# Side-chain replacements in a minibinder for Thermotoga L-aspartate dehydrogenase

Target, L-aspartate dehydrogenase from Thermotoga: MTVLIIGMGNIGKKLVELGNFEKIYAYDRISKDIPGVVRLDEFQVPSDVSTVVECASPEAVKEYSLQILKNPVNYIIISTSAFADEVFRERFFSELKNSPARVFFPSGAIGGLDVLSSIKDFVKNVRIETIKPPKSLGLDLKGKTVVFEGSVEEASKLFPRNINVASTIGLIVGFEKVKVTIVADPAMDHNIHIVRISSAIGNYEFKIENIPSPENPKTSMLTVYSILRTLRNLESKIIFG

Starting minibinder: SPENKNFTSEELENAEDMLGDGMIGYLAQYKQSNGKELGDVIKKFEAFLDKIENPDLRKAIAEKVEKFLKELIKSS

A model of the two together, with the target as the first chain:
Amino acid sequence: MTVLIIGMGNIGKKLVELGNFEKIYAYDRISKDIPGVVRLDEFQVPSDVSTVVECASPEAVKEYSLQILKNPVNYIIISTSAFADEVFRERFFSELKNSPARVFFPSGAIGGLDVLSSIKDFVKNVRIETIKPPKSLGLDLKGKTVVFEGSVEEASKLFPRNINVASTIGLIVGFEKVKVTIVADPAMDHNIHIVRISSAIGNYEFKIENIPSPENPKTSMLTVYSILRTLRNLESKIIFG
Amino acid sequence: SPENKNFTSEELENAEDMLGDGMIGYLAQYKQSNGKELGDVIKKFEAFLDKIENPDLRKAIAEKVEKFLKELIKSS
């Protein structure tokens, strides 16, 4: 598999390390030469690329996606908070309709998207709660505090790098059905995501408590492995839903 | 075009993640004070920026703090 990786931060470098690709092109506006990749000076989709992986930013999605859609590639997008912008979202999916590309949204830092995707037409609402420990905030909190409650679009304006999870859910069930809650809780020492699904088929709750990587405590390894799963599924004879 | 900076994409991402946690924590404190401590929130962002030793990285993060404060004012 010949891949273009957009973004050579924490996730992109882990994909180079773990992905076992035949050839790697990389594009990053900040990065310098990285061993084992062909660095692109200007953004382009080389003709031998079969798969494009975006792991840079919502801005990179907005800037490059429409050009990527002109190519017969598998396009894996991580920075889904770009789609909280309704104008961009409508343009993207309008262009996708006539595009030779296939678009993939990995589960990222959560689970339960297989359930959501299976029952999306029966979903009444989804509530995503993100609980953050205050130790990294340097603050004297008296107790659990609700910092934000609102729509995905409203959250994207304040916390654009913190709402990819909520944006991916919105892409599945419709953004109007998703409520975002962000809570600072002095009792917690890890980030926790709780996804609560109300539907005609059933009510489901998924609690995700990721263990920080010792080597890279800021990197979501679940996100890295979800991208790798998506890549394997492109060529696998056995696929788990 | 790629930019040659005195910091890496990982360093920028790590600083942005810390900024996000800072924003959440400062807004939590602001809410517990019933909105009376906006000046204290701004001072804490300034202190966060002062902890960034690399001046190029500090400037990049300062631009993001400014954008956030503008959006916060519009939302108030």
């Amino acid at each position: 598999m010949t891949v273009l990786i957009i973004g050579m931060g924490n996730i992109g470098k882990k994909l180079v390390e773990l992905g076992n690709f035949e050839k790697i092109y990389a594009y990053d506006r900040i990065s310098k030469d990285i061993p084992g990749v062909v660095r692109l000076d200007e953004f382009q989709v080389p003709s031998d690329v079969s798969t494009v992986v975006e792991c840079a930013s919502p801005e990179a999605v907005k800037e490059y996606s429409l050009q990527i859609l002109k190519n017969p590639v598998n396009y894996i997008i991580i920075s889904t908070s770009a789609f909280a912008d309704e104008v961009f979202r409508e343009r993207f999916f309008s262009e996708l309709k006539n595009s030779p590309a296939r678009v993939f949204f990995p589960s990222g830092a959560i689970g339960g998207l297989d359930v959501l995707s299976s029952i999306k037409d029966f979903v009444k609402n989804v509530r995503i709660e993100t609980i953050k420990p205050p130790k990294s905030l340097g603050l004297d909190l008296k107790g659990k505090t609700v910092v934000f409650e609102g729509s995905v679009e409203e959250a994207s304006k304040l916390f654009p790098r913190n709402i990819n999870v909520a944006s991916t859910i919105g892409l599945i069930v419709g953004f109007e059905k998703v409520k975002v809650t962000i809570v600072a809780d002095p009792a917690m020492d890890h980030n926790i995501h709780i996804v609560r699904i109300s539907s005609a088929i059933g009510n489901y709750e998924f609690k995700i408590e990721n263990i920080p990587s010792p080597e890279n405590p800021k990197t979501s390894m679940l996100t890295v492995y979800s991208i790798l799963r998506t890549l394997r599924n492109l060529e696998s004879k056995i696929i788990f839903g | 075009s790629p930019e040659n900076k005195n910091f890496t994409s990982e360093e920028l991402e790590n600083a942005e993640d810390m900024l996000g946690d800072g924003m959440i924590g400062y807004l939590a404190q602001y809410k517990q004070s019933n909105g009376k401590e906006l000046g204290d929130v701004i001072k804490k962002f300034e202190a966060f920026l002062d902890k960034i030793e690399n001046p190029d990285l500090r400037k990049a993060i300062a631009e993001k703090v400014e954008k956030f404060l503008k959006e916060l004012i519009k939302s108030s």

All structures and binding outcomes here are computer predictions, not measurements.

## The binder's N-terminal loop and first helix

Trial 1 is S1E, at the tip of the binder's N-terminal loop, where serine grazes target Y27, R29 and D41. Computed binding holds steady, so the starting design remains the baseline. The glutamate only brushes target R29 and forms no salt bridge, probably because a loose chain end holds it poorly in place.

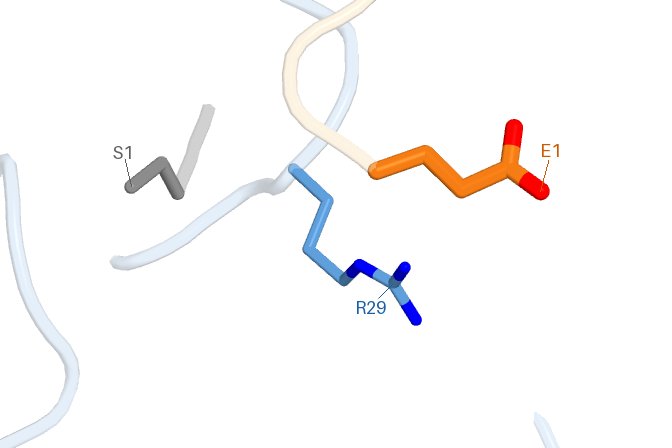
S1E near target R29, with the old binder overlaid on the new pose, the old side chain in gray, the new one in orange and the target in blue. In every panel, a dashed line is a polar contact in that particular model; the text goes by what most predictions agree on, which may be fewer bonds.

Trial 2, E3K, reverses the charge of a loop residue that makes a backbone-to-backbone hydrogen bond with target R29. The calculation has no real preference. The lysine loses that bond and just reaches target I30, suggesting that neither the bond nor the charge matters much.

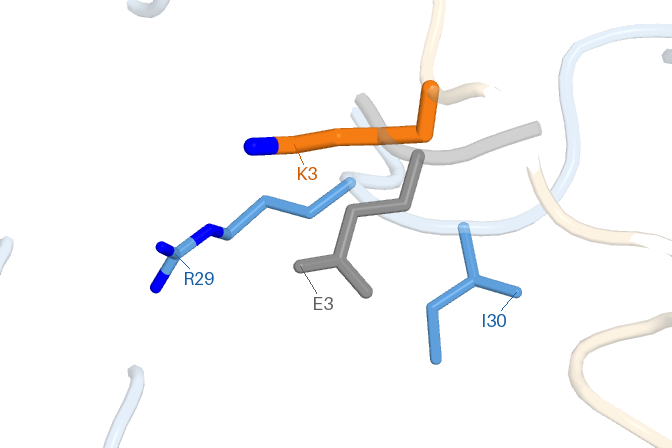
E3K beside target R29 and I30.

Trial 3 is T8W, just before helix 1, where threonine lightly touches target I30. The modelled interface deteriorates, and threonine stays. Tryptophan does pack against I30, but the pose shifts and binder F7 loses its own hold on that residue. The bulky ring may be displacing a more useful contact than it provides.

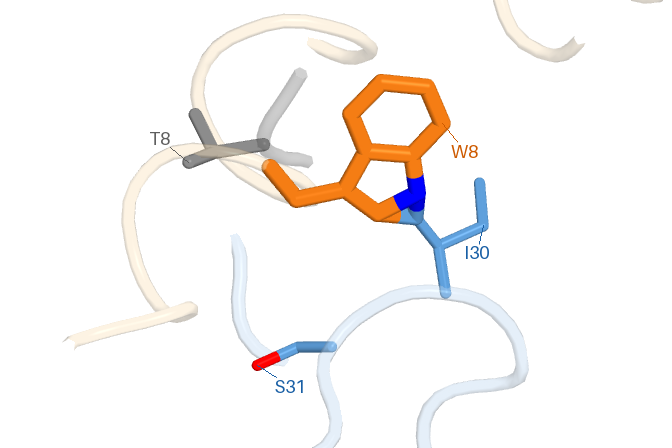
T8W with target I30 and S31.

Trial 4, G25A, adds a methyl group in helix 1, where glycine skims target L137 and L139. Computed binding is essentially unchanged. Alanine rests against target P134, binder A28 meets target L141, and binder Q32 hydrogen-bonds to the backbone of target G143. These additions bring no clear benefit, and the replacement is not kept.

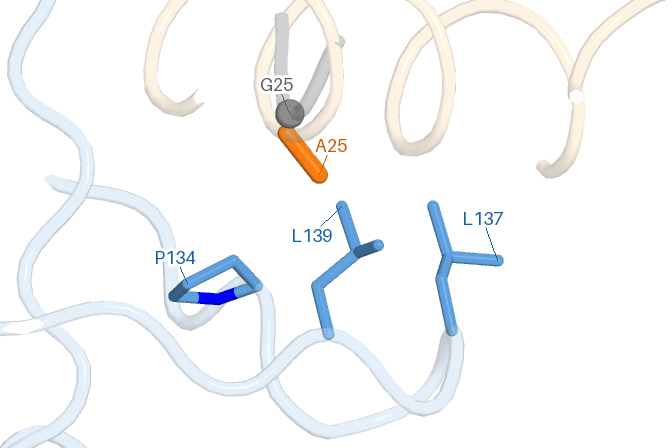
G25A among target P134, L137 and L139.

Trial 5 returns to the loop with P2L, replacing a proline that lies against target D41. The result is level with the baseline. Leucine finds no lasting partner, so the proline's contact appears dispensable.

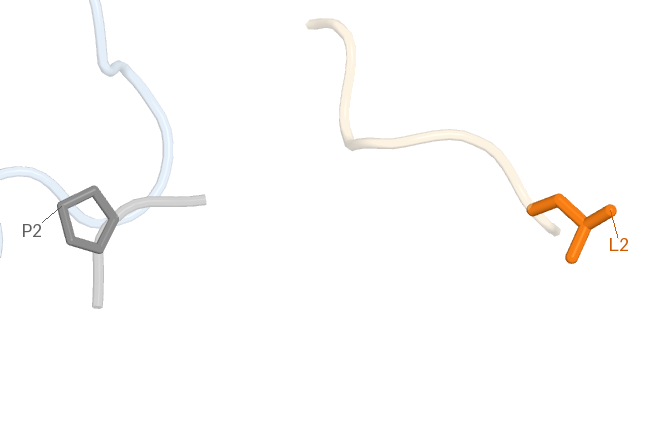
P2L, with the old binder overlaid on the new pose and no target residue near enough to draw.

Trial 6, F7Q, puts a polar amide in place of the loop phenylalanine that packs against target I30. It is disfavored by the calculation. Glutamine makes no stable target contact, and a new salt bridge from binder K64 to target E59 does not compensate. Both this variant and T8W lose the F7 contact, which points to hydrophobic packing on I30 as the loop's anchor.

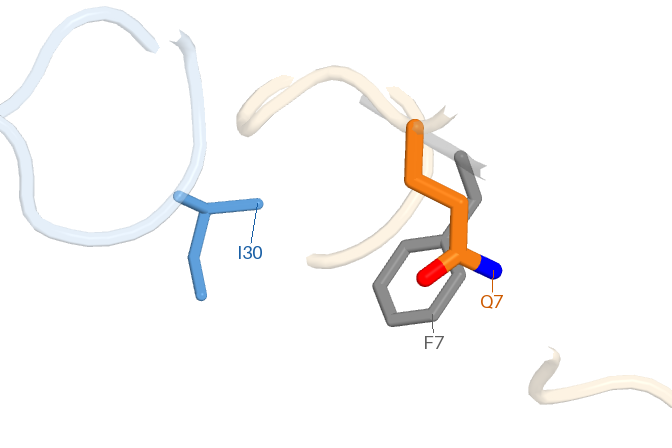
F7Q next to target I30.

## Helix 1 against target L137 and F159

Trial 7 is G22L, at a helix 1 glycine in glancing contact with target L137. Computed binding goes up, and this variant becomes the baseline. Leucine itself only brushes target S136, L137 and G138. Binder Y26 gains packing with target G138, binder I24 trades target K132 for N162, and binder E71 loses target K157. These mixed changes do not clearly explain the gain. One possibility is that leucine, a much better helix former than glycine, steadies this stretch.

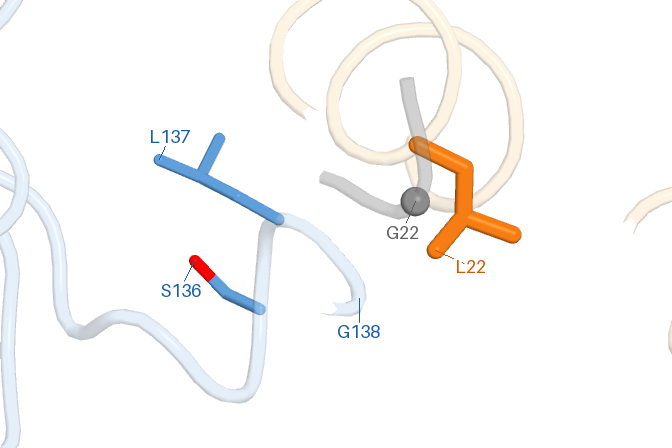
G22L alongside target S136, L137 and G138.

Trial 8, I24Y, enlarges a helix 1 residue nestled among target L137, F159, N162 and I182. The modelled interface is about as good as before, so isoleucine stays. Tyrosine keeps F159, N162 and I182 but gives up L137, while binder S9 gains hydrogen bonding to target S31. This largely hydrophobic patch seems to accept a ring without rewarding it.

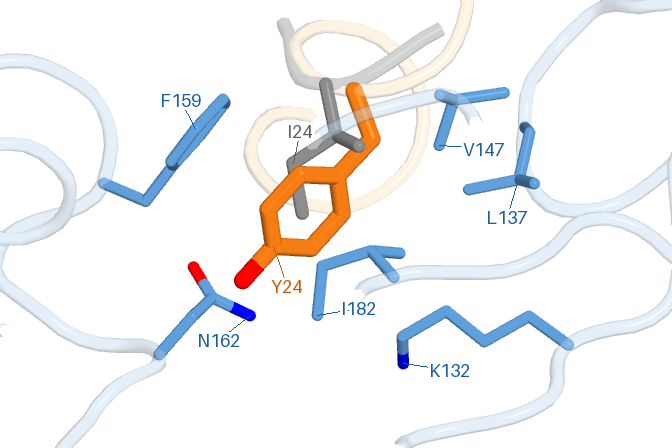
I24Y surrounded by target K132, L137, V147, F159, N162 and I182.

## The flanking loop and helix 2

Trial 9 is E3W, at a loop glutamate that only grazes target R29 in the current baseline. Computed binding hardly moves, and the baseline stands. Tryptophan packs against target Y27, D28, A56, A60 and Y64, but the pose shifts and helix 1 both gains and loses contacts. The rearrangement may offset the new packing or, as E3K also suggests, this position may have little influence.

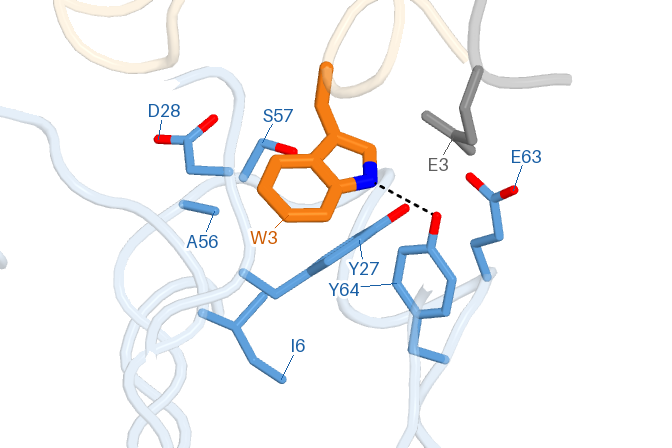
E3W with target I6, Y27, D28, A56, S57, E63 and Y64, the old binder overlaid on the new pose.

Trial 10, K44R, changes a helix 2 lysine that just reaches target G138. The calculation is indifferent, and lysine is retained. Arginine donates a hydrogen bond to the G138 backbone, but binder Y26 loses its packing there and binder D17 loses a salt bridge to target R161. It looks like an even trade.

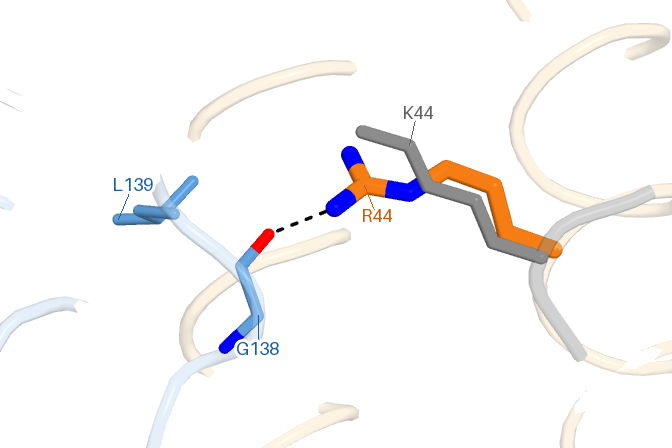
K44R near target G138 and L139.

## Helix 1 against target R161 and N10

Trial 11 is G20E, at a helix 1 glycine lightly touching target F159 and N162. Computed binding stays about the same, so the replacement is not carried forward. Glutamate packs against target F159 and R161 and hydrogen-bonds to the backbones of R161 and N162 and to the N162 side chain. Binder I24 meanwhile loses N162. The cost of stripping water from a carboxylate may cancel what the new bonds offer.

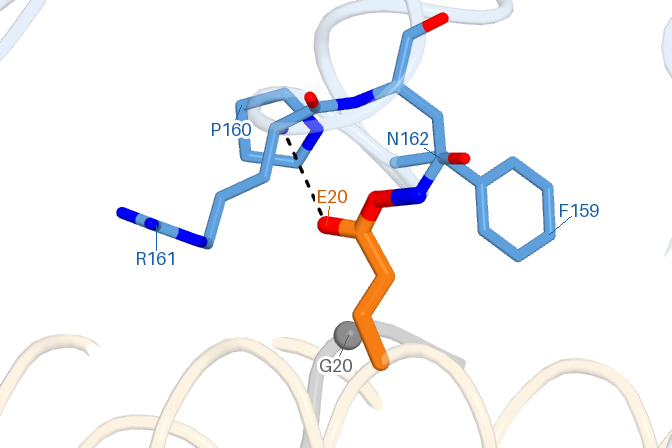
G20E beside target F159, P160, R161 and N162.

Trial 12, E13T, shortens a helix 1 glutamate that lies against target G9 and hydrogen-bonds to both the backbone and side chain of target N10. The modelled interface neither improves nor deteriorates appreciably, leaving the baseline as it is. Threonine retains only a faint contact with G9, so the glutamate's bonds apparently bring little net benefit.

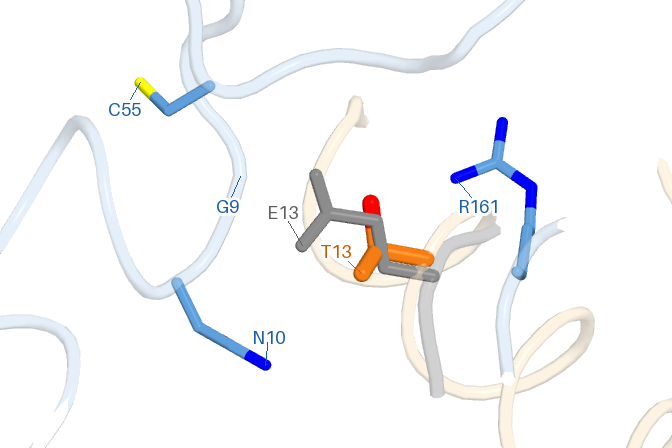
E13T with target G9, N10, C55 and R161.

Trial 13, E13D, takes the same glutamate, with its contacts to target G9 and N10, and removes a methylene. The calculation favors it, and D13 joins L22 in the baseline. Aspartate keeps the hydrogen bond to the N10 backbone and adds a salt bridge to target R161. The shorter acid probably places its charge where it can serve both, which neither glutamate nor threonine does. Binder S9 also bonds to target S31, but it does so in trial 8 without a gain, making that a less likely cause.

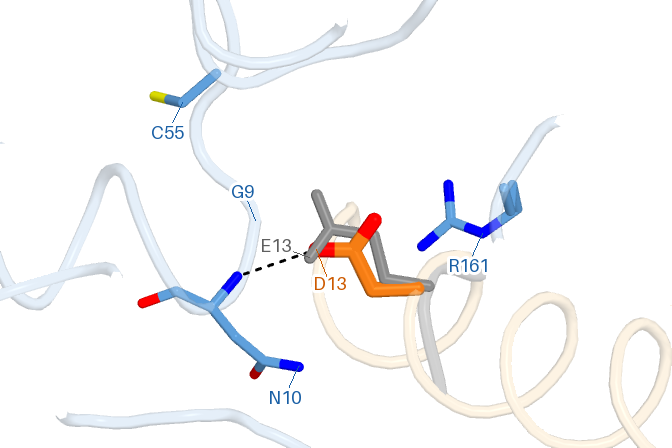
E13D with target G9, N10, C55 and R161.

## Helix 1 against target F148, L158 and F159

Trial 14 is L27V, at a binder leucine that packs against target F148, L158 and F159 in the baseline. Computed binding goes down, and valine is not kept. It still meets L158 and F159 but no longer reaches F148. The likely cost is incomplete coverage of this hydrophobic patch, perhaps compounded by valine's weaker preference for helices.

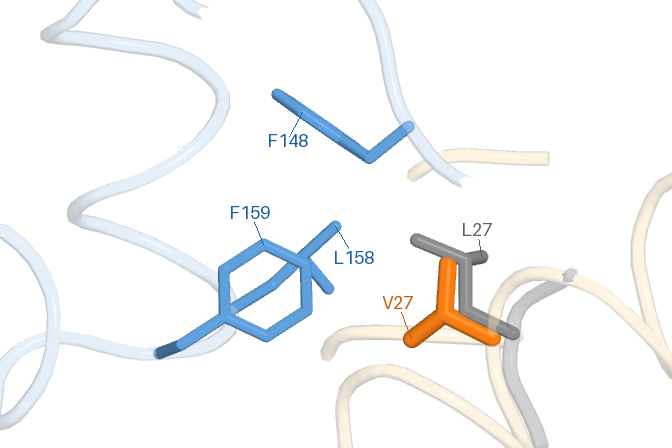
L27V facing target F148, L158 and F159.

Trial 15, L27Y, puts an aromatic ring in place of that leucine, against the same target F148, L158 and F159. The modelled interface improves, and tyrosine enters the baseline. It keeps all of leucine's partners, while binder M23 and F68 both gain packing with target F159. Taken with valine, this suggests that a larger side chain fills the patch better and helps its neighbors close around F159.

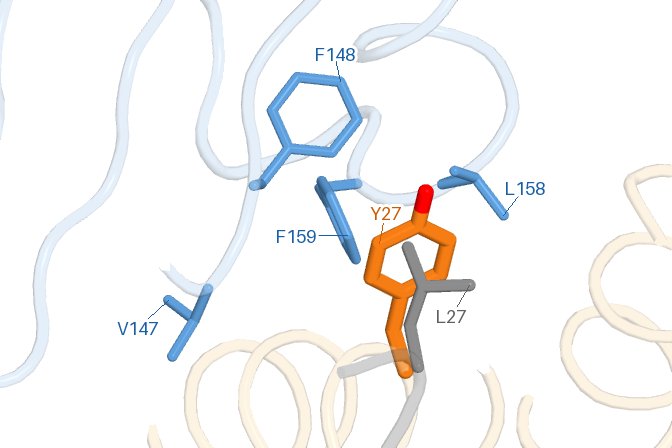
L27Y facing target V147, F148, L158 and F159.

## The interface as a whole

The best design in the series combines E13D, G22L and L27Y. Its computed binding is far better than that of the starting design, and its interface is predicted with confidence.

Its sequence: SPENKNFTSEELDNAEDMLGDLMIGYYAQYKQSNGKELGDVIKKFEAFLDKIENPDLRKAIAEKVEKFLKELIKSS

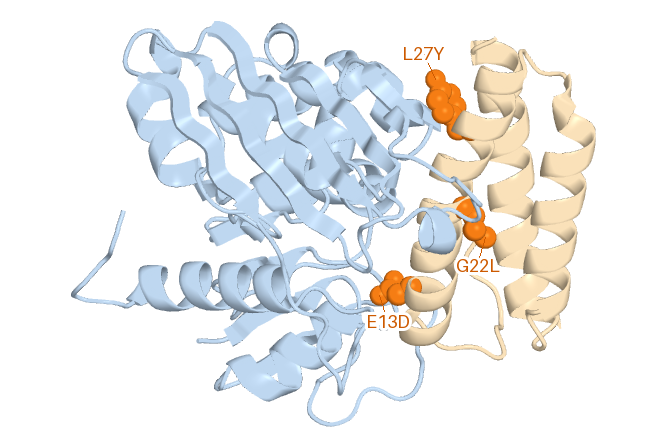
The final complex, with the target in pale blue, the binder in pale orange and the side chains that differ from the start as orange spheres.

The predictions favor a binder whose first helix carries most of the interface, with hydrophobic side chains gathered around target F159. Binder position 27 does best with a large residue that also reaches target F148: tyrosine ranks above leucine, and leucine above valine. Position 24 accepts isoleucine or tyrosine, and position 22 does better with leucine than glycine, possibly through helix stability.

Toward the start of that helix, the calculation favors a short acid at binder position 13, linking the target's N10 backbone to R161. In the preceding loop it favors keeping F7 against target I30. Binder E10, E16 and D21 form modelled salt bridges with target K13, R161 and K132, respectively, although no trial tests their importance.

The predictions argue against polar glutamine at binder position 7, bulky tryptophan at 8 and short valine at 27. The replacements tried at positions 1 to 3 make little difference, and the added contacts at 20, 25 and 44 leave computed binding about level, so a new contact alone is no reason to keep a replacement.